How does a small binder grip a surface where greasy side chains lie among polar and charged ones? It must cover the former without leaving the latter stranded, cut off from water and from hydrogen-bond partners. That is the problem facing this nanobody (VHH) at its site on a STAS domain-containing protein from an unclassified Micromonospora.

Target: MEERSDRIDVQVSVGDQAVQVRVAGEVDIATVAVFRSALWSAPARPVVQLELSGLRLLSAAGVRALLAAHLRVRGRGGELVVVDPTPVVARVLRATGLHRVMPILEPARVVEAARRAAPADLAVPVRRPPAAPGDLVLAA

Starting nanobody: QVQLVESGGGLVQAEGSLRLSCLVSGDVFGVYFMGWYRQAPGKQREFVARIFGTGRTNYADSVRGRFTISKDNSKKTLYLQMGSLQPEDTAVYYCRLESLRSYWGQGTQVTVSS

The two are predicted to dock like this:
């Protein structure tokens, strides 16, 4: 399902154990309804992956909606995970304390953690190989 | 290359205990959760327990209070402590790791005799 306006684009991809909600553009008082609708209408899965690499703005209204979504997902036993927030949005998440409330994954931080866990001689960026058949299928 | 290898299965009497282990080899990026699933003969694979990267856990109702999932990040190992085992717990138990991709282990047989 794709929802789009001049200022926000939302794409939802549903997997077996995770639903990805990719949000690009701006989340503010004028667009937050689209953001909220996408999060609320997404099928329930253990993981909600909120992909924010294209999000340029997250206002106070957006922060409140994100916290509400987090609480809703936690309430049904799941985890909402923020992936690749832009530097601007990442600063908002830290300033509002949401970084202490929900997991945030960033490629550089994950690669660095993997490098530190491995023997030092071969510290290279780790990219996941393609999934085996069936690993990406939606729930039956 | 990521691989999951289960161990610790076997034959145990009812009311007994077992501890399953799942060793993760290879480099894994962005783990959302790890978990245990099981499949009894003639039945579909079913969820048993999961532990999120945050440490939060979920359990199937049929095992709540009897099974405990845990992990040891330094050993790259997931555990399932199974207590008060009953014949209906008999199944092949599979380890799962969920990241951007799903990974499954080969399974370990648990048989609970009366």
């Amino acid at each position: 399902m794709e929802e789009r306006s001049d200022r926000i684009d939302v794409q939802v991809s549903v997997g077996d154990q995770a639903v990805q909600v990719r949000v690009a553009g701006e989340v503010d008082i004028a667009t937050v309804a689209v953001f909220r609708s996408a999060l609320w209408s997404a099928p329930a899965r253990p993981v909600v992956q909120l992909e924010l690499s294209g999000l340029r703005l997250l206002s106070a209204a957006g922060v409140r909606a994100l916290l509400a979504a987090h609480l809703r997902v936690r309430g049904r036993g799941g985890e909402l995970v923020v992936v690749d927030p832009t530097p601007v949005v990442a600063r908002v998440l830290r300033a509002t304390g949401l970084h202490r409330v929900m997991p945030i994954l960033e490629p550089a931080r994950v690669v660095e953690a993997a490098r530190r866990a491995a023997p030092a001689d071969l510290a290279v960026p780790v990219r996941r190989p393609p999934a085996a058949p069936g690993d990406l299928v939606l729930a039956a | 290359q990521v691989q999951l290898v289960e161990s610790g299965g076997g034959l145990v009497q009812a009311e007994g205990s077992l501890r399953l282990s799942c060793l993760v080899s290879g480099d894994v990026f962005g783990v959302y959760f790890m978990g245990w699933y099981r499949q009894a003969p003639g039945k579909q694979r079913e969820f048993v327990a999961r532990i999120f990267g945050t440490g939060r856990t979920n359990y199937a109702d049929s095992v709540r209070g009897r099974f405990t999932i845990s992990k040891d990040n330094s050993k790259k190992t997931l555990y399932l402590q199974m207590g008060s085992l009953q014949p209906e717990d008999t199944a092949v138990y599979y380890c799962r790791l969920e990241s951007l991709r799903s990974y499954w282990g080969q399974g370990t047989q648990v048989t609970v005799s009366s």

Every structure and effect on binding here comes from computation, not experiment. Residues are numbered sequentially along each chain, not by an antibody scheme. Each step makes swaps in the template, the best binder so far, which is initially the starting nanobody.

## Step 1: CDR1

Is predicted binding up, down or flat after D27->T + G30->D? Down, by a lot.

Binder D27 only grazes target V126 and R128, and threonine keeps no stable contact. D30 rests against target L105 and R128, but the binder shifts and its Y32 loses target Q49 and V81. That loss may outweigh the new contacts.

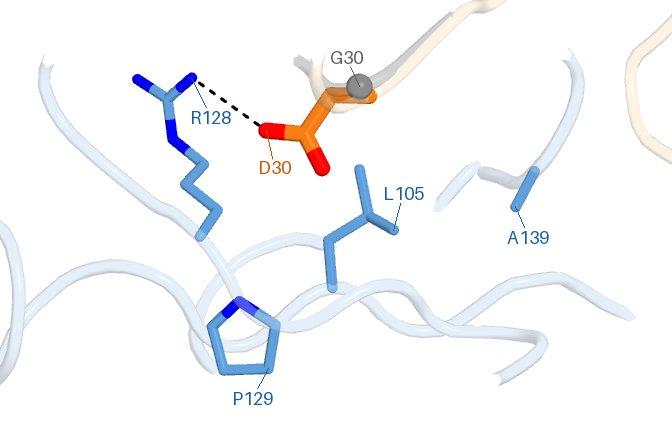
G30->D near target L105 and R128, with the old binder overlaid on the new pose; in close-ups the old side chain is gray, the new one orange and target residues blue. These views use one predicted model apiece and draw its polar contacts as dashes; the text follows the consensus of the predictions, so the two can differ.

## Step 2: CDR3

In the model, does L100->Q + S102->D tighten or loosen the complex? It loosens it.

Neither original residue holds the target steadily. Q100 just brushes target V83 and D84, and D102 finds no partner. As the pose shifts, binder F29 trades target R128 for R115. The added polarity seems to buy nothing, though the contacts do not clearly explain the decline.

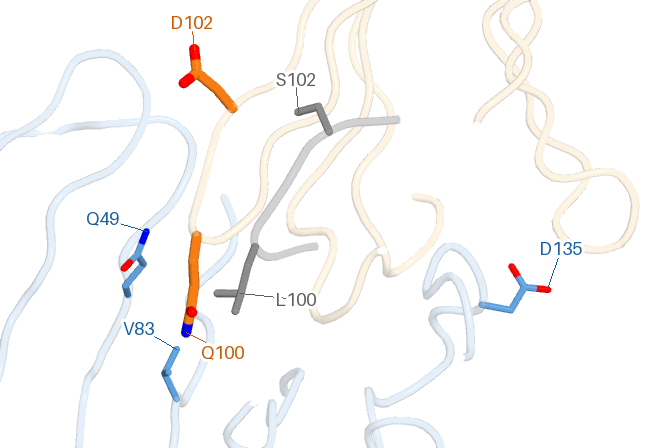
L100->Q + S102->D with target Q49, V83 and D135.

## Step 3: CDR1 and CDR3

Is the Y32->L + Y103->K variant predicted to bind worse than the template? Yes, far worse.

Binder Y32 lies against target V47, Q49, V81 and L105, while binder Y103 has no lasting contact. The variant cannot be placed reliably on the target. Losing the broad ring at 32 is the likelier cause, although the swaps are not tested separately.

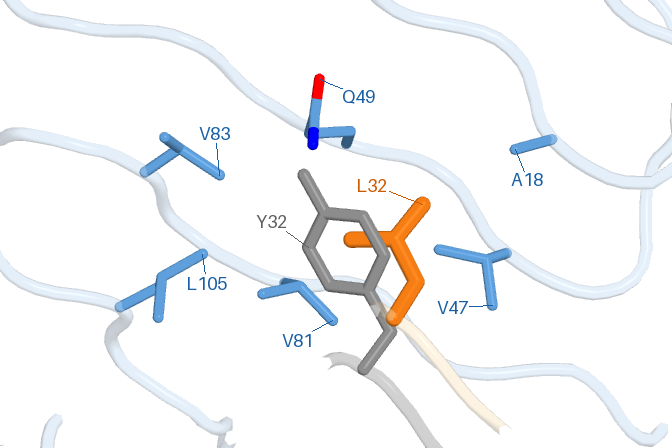
Y32->L with target V47, Q49, V81 and L105.

## Step 4: CDR1 and CDR3

Should we expect Y32->F + R96->F to bind worse than the template? No, it should bind better, and it becomes the template.

F32 keeps all four of the tyrosine's neighbours, and dropping the hydroxyl plausibly suits that mostly nonpolar patch. F96 gives up arginine's salt bridge to target D16 but still leans on Q17. In the shifted pose, binder F33 gains target P46 and binder F29 loses R128. Either swap could supply the benefit.

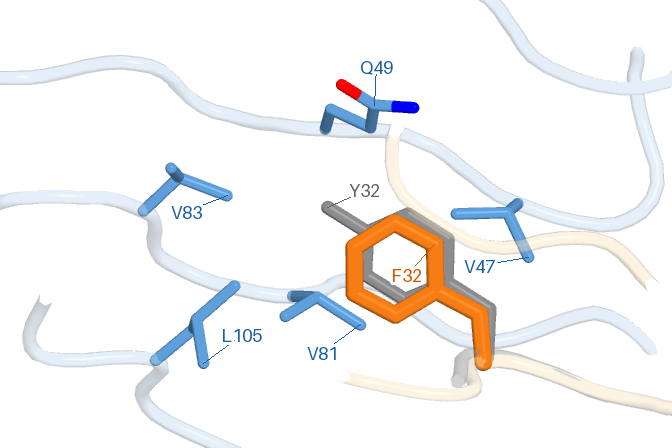
Y32->F with target V47, Q49, V81 and L105, the old binder overlaid on the new pose.

## Step 5: CDR2 and CDR3

Suppose G53->W + F96->Q were introduced. What would happen to predicted binding? It would weaken.

Binder G53 skims target A131 and D135, whereas tryptophan settles on P103. Q96 touches target Q17 just as phenylalanine does. The binder moves, gaining some contacts but losing its T54 packing on target E79 and its N73 hydrogen bond to the L136 backbone. Bulk at 53 may be nudging CDR2 out of place.

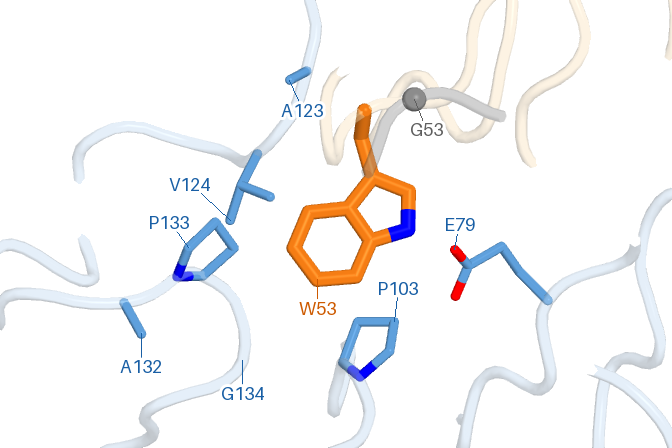
G53->W with target E79, P103 and P133.

## Step 6: CDR1

What does D27->S + F32->V do to computed affinity? It decreases it.

Binder position 27 exchanges contact with target A139 for a hydrogen bond to the A140 backbone. V32 keeps target V47 and V81 and picks up E79, but loses Q49 and L105. Despite gains elsewhere, the shifted pose sheds the same T54 and N73 contacts as in step 5. Valine is probably too small to span the patch.

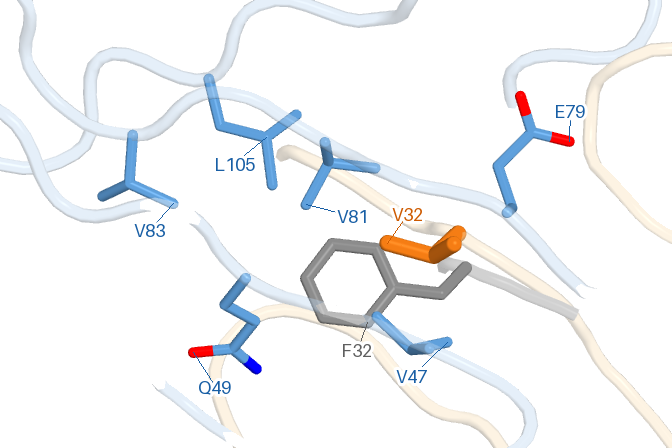
F32->V with target V47, Q49, E79, V81 and L105.

## Step 7: CDR2

After G53->N + T54->I, is modelled binding up, down or flat? Sharply down.

In the template, binder T54 packs against target E79 and hydrogen-bonds to it. Isoleucine has no hydroxyl to offer that carboxylate, and asparagine adds a side chain where glycine has none. Both could hurt, but the variant yields no trustworthy pose to inspect.

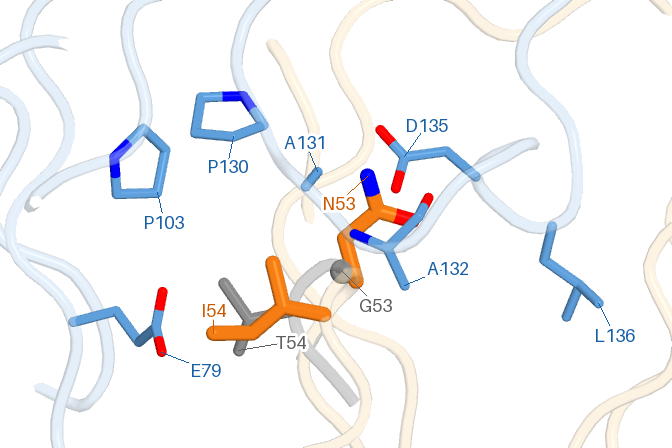
G53->N + T54->I overlaid on the earlier pose, with target E79, P103 and D135.

## Step 8: CDR1

Does F29->E + F33->M tighten or loosen the modelled complex? It tightens it greatly, and this variant is the new template.

Binder F29 rests on target L105, while glutamate only grazes L105, E106 and A108. M33 retains the phenylalanine's contacts with target Q17, P46 and V47. The N73 hydrogen bond goes, but binder Y37, F52 and E98 gain packing on target Q17, G77 and A18, respectively. Flexible methionine, or one less ring at 29, may let the binder seat better.

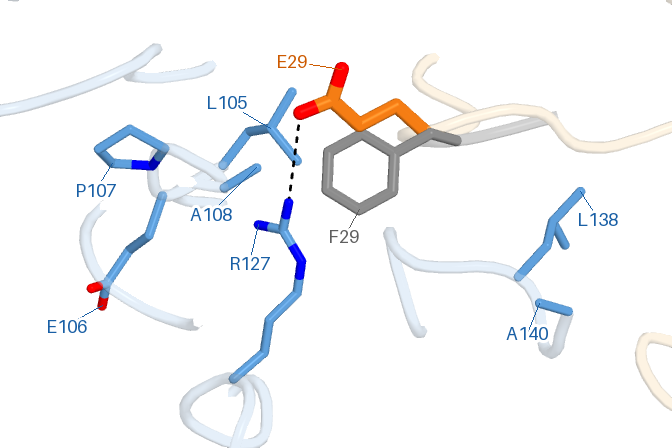
F29->E with target L105, E106 and A108.

## Step 9: CDR2

Is R50->H + N58->S worse than the template in predicted binding? Yes, it is worse.

Histidine still meets target P46, as binder R50 does, while serine loses the faint touch of N58 on target G77. Arginine may cover the proline better, but such small contact changes leave the cause uncertain.

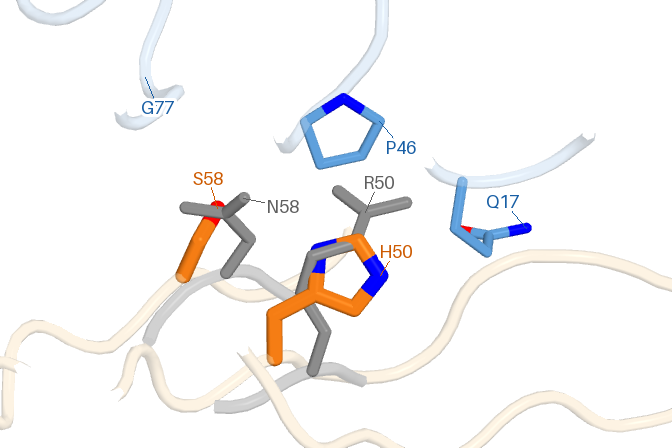
R50->H + N58->S with target Q17, P46 and G77.

## Step 10: CDR2 and CDR3

In deciding what to keep, should we expect weaker binding from R50->K + L100->T? Yes, weaker than the template's.

Lysine preserves the charge yet hardly reaches target P46, suggesting that arginine's shape matters. Binder L100 by now sits on target V83 and L105, whereas the shorter, more polar threonine merely brushes Q49 and L105. Both swaps thin the packing.

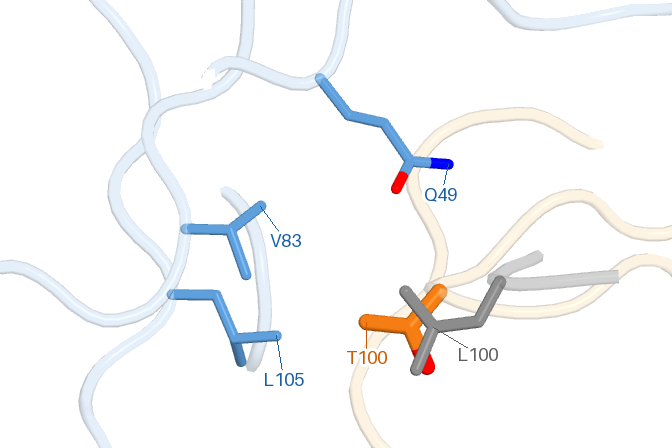
L100->T with target Q49, V83 and L105.

## Step 11: CDR1 and CDR2

If D27->G + F52->M were introduced, how would binding be expected to respond? It would probably weaken.

Binder position 27 has no steady contact before or after. F52 spreads over target P46, V47, G77, G78 and E79, and methionine keeps only the last two. A flat ring likely covers this glycine-containing loop better than a slender chain does.

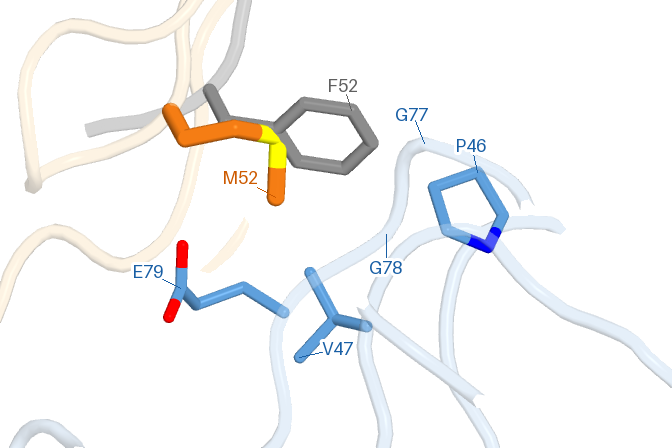
F52->M with target P46, V47, G77, G78 and E79.

## Step 12: CDR2 and CDR3

How does F52->W + E98->H affect predicted affinity? Affinity falls steeply.

W52 keeps the phenylalanine's partners except target G77. Binder position 98 leaves target A18, with histidine packing on V47 and hydrogen-bonding to Q49. These contacts belong to a different pose, so one or both swaps may be incompatible with the template's fit.

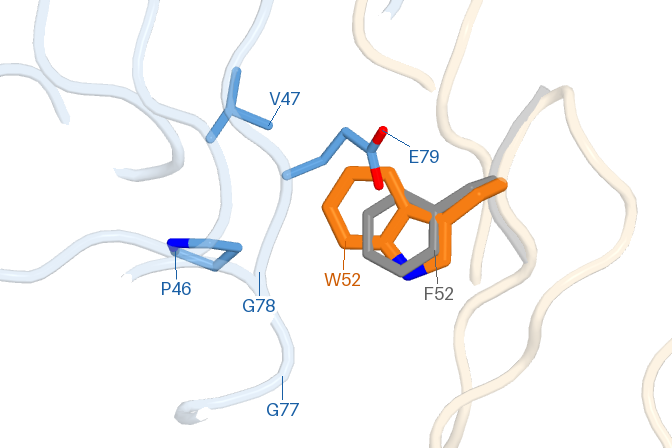
F52->W with target P46, V47, G77, G78 and E79, the old binder overlaid on the new pose.

## Step 13: CDR2

Up, down or flat: computed binding after F52->W + R56->K? Far down.

Binder R56 forms a salt bridge with target E79 and hydrogen-bonds to the backbone of R74 and G78, while lying against R74 despite their like charges. Lysine is unlikely to reproduce that network, and tryptophan may again be too large. No dependable pose emerges to separate these explanations.

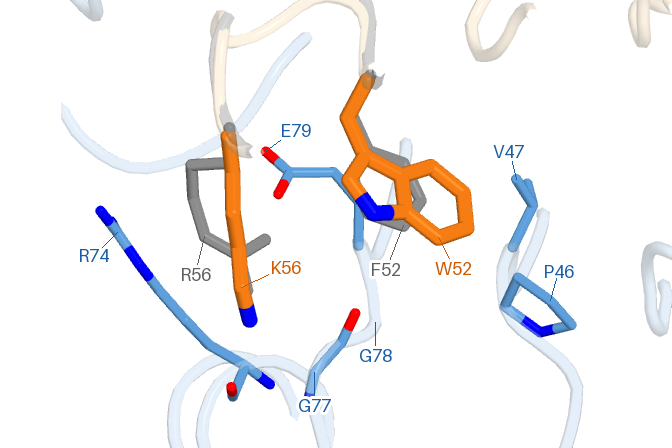
F52->W + R56->K overlaid on the earlier pose, with target P46, R74, G78 and E79.

## Step 14: CDR1

In the model, is the complex tighter or looser with V31->I + F32->Y? Much looser.

Binder V31 touches target L138, a contact isoleucine fails to hold. Y32 has the same four neighbours as F32, but the pose shifts and binder L100 comes off target V83 and L105. The restored hydroxyl may disturb this nonpolar cluster, though I31 could share the blame.

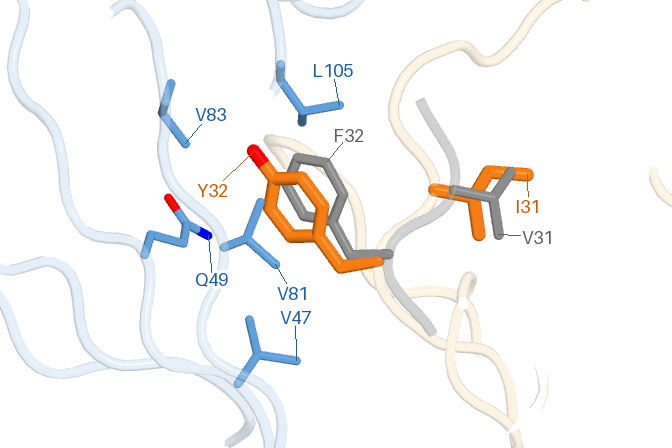
V31->I + F32->Y with target V47, V81, V83 and L105, the old binder overlaid on the new pose.

## Step 15: CDR1 and CDR2

Is F32->Y + G53->S predicted to bind worse than the template? Yes, much worse.

Tyrosine again keeps the ring's contacts, and the pose again shifts. Serine loses the light touch of binder G53 on target G134, D135 and L136. Two large declines sharing Y32 cast suspicion on its hydroxyl, although neither isolates it.

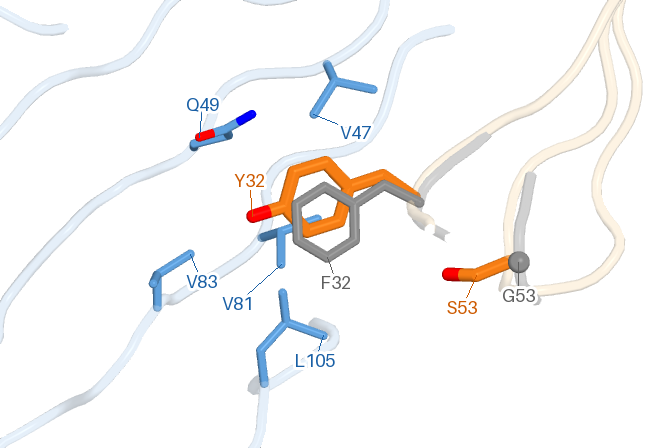
F32->Y + G53->S with target V47, Q49, V81 and L105, the old binder overlaid on the new pose.

## What this target asks of a binder

The best design comes from step 8 and carries Y32->F + R96->F + F29->E + F33->M. Its interface is modelled with confidence, and it is predicted to bind far better than the starting nanobody.

Final nanobody: QVQLVESGGGLVQAEGSLRLSCLVSGDVEGVFMMGWYRQAPGKQREFVARIFGTGRTNYADSVRGRFTISKDNSKKTLYLQMGSLQPEDTAVYYCFLESLRSYWGQGTQVTVSS

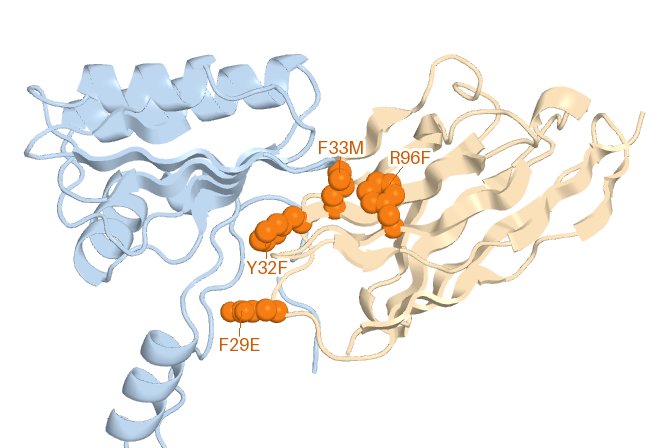
The whole final complex, with the target pale blue, the binder pale orange and side chains that differ from the start shown as orange spheres.

Because the swaps come in pairs, preferences at single positions are inferences. The predictions favor two phenylalanines in the binder: F32 over target V47, Q49, V81 and L105, and F52 across P46, V47 and the G77 to E79 stretch. Around them, nonpolar binder residues extend the cover, with M33 on target Q17, P46 and V47, F96 on Q17, L100 on V83 and L105, and V31 on L138. Binder position 29 needs no ring, at least alongside M33.

The favored polar groups have specific partners. Binder T54 and R56 engage target E79, R56 also bonds to the nearby backbone, and Y37 bonds to target Q17. Arginine at binder position 50 appears to suit target P46.

The predictions argue against smaller residues or tyrosine at binder position 32, methionine or tryptophan at 52, a side chain at 53, polar replacements at 100, and lysine in place of R50 or R56. Above all, they favor swaps that keep the whole interface seated over those that add one contact while dislodging others.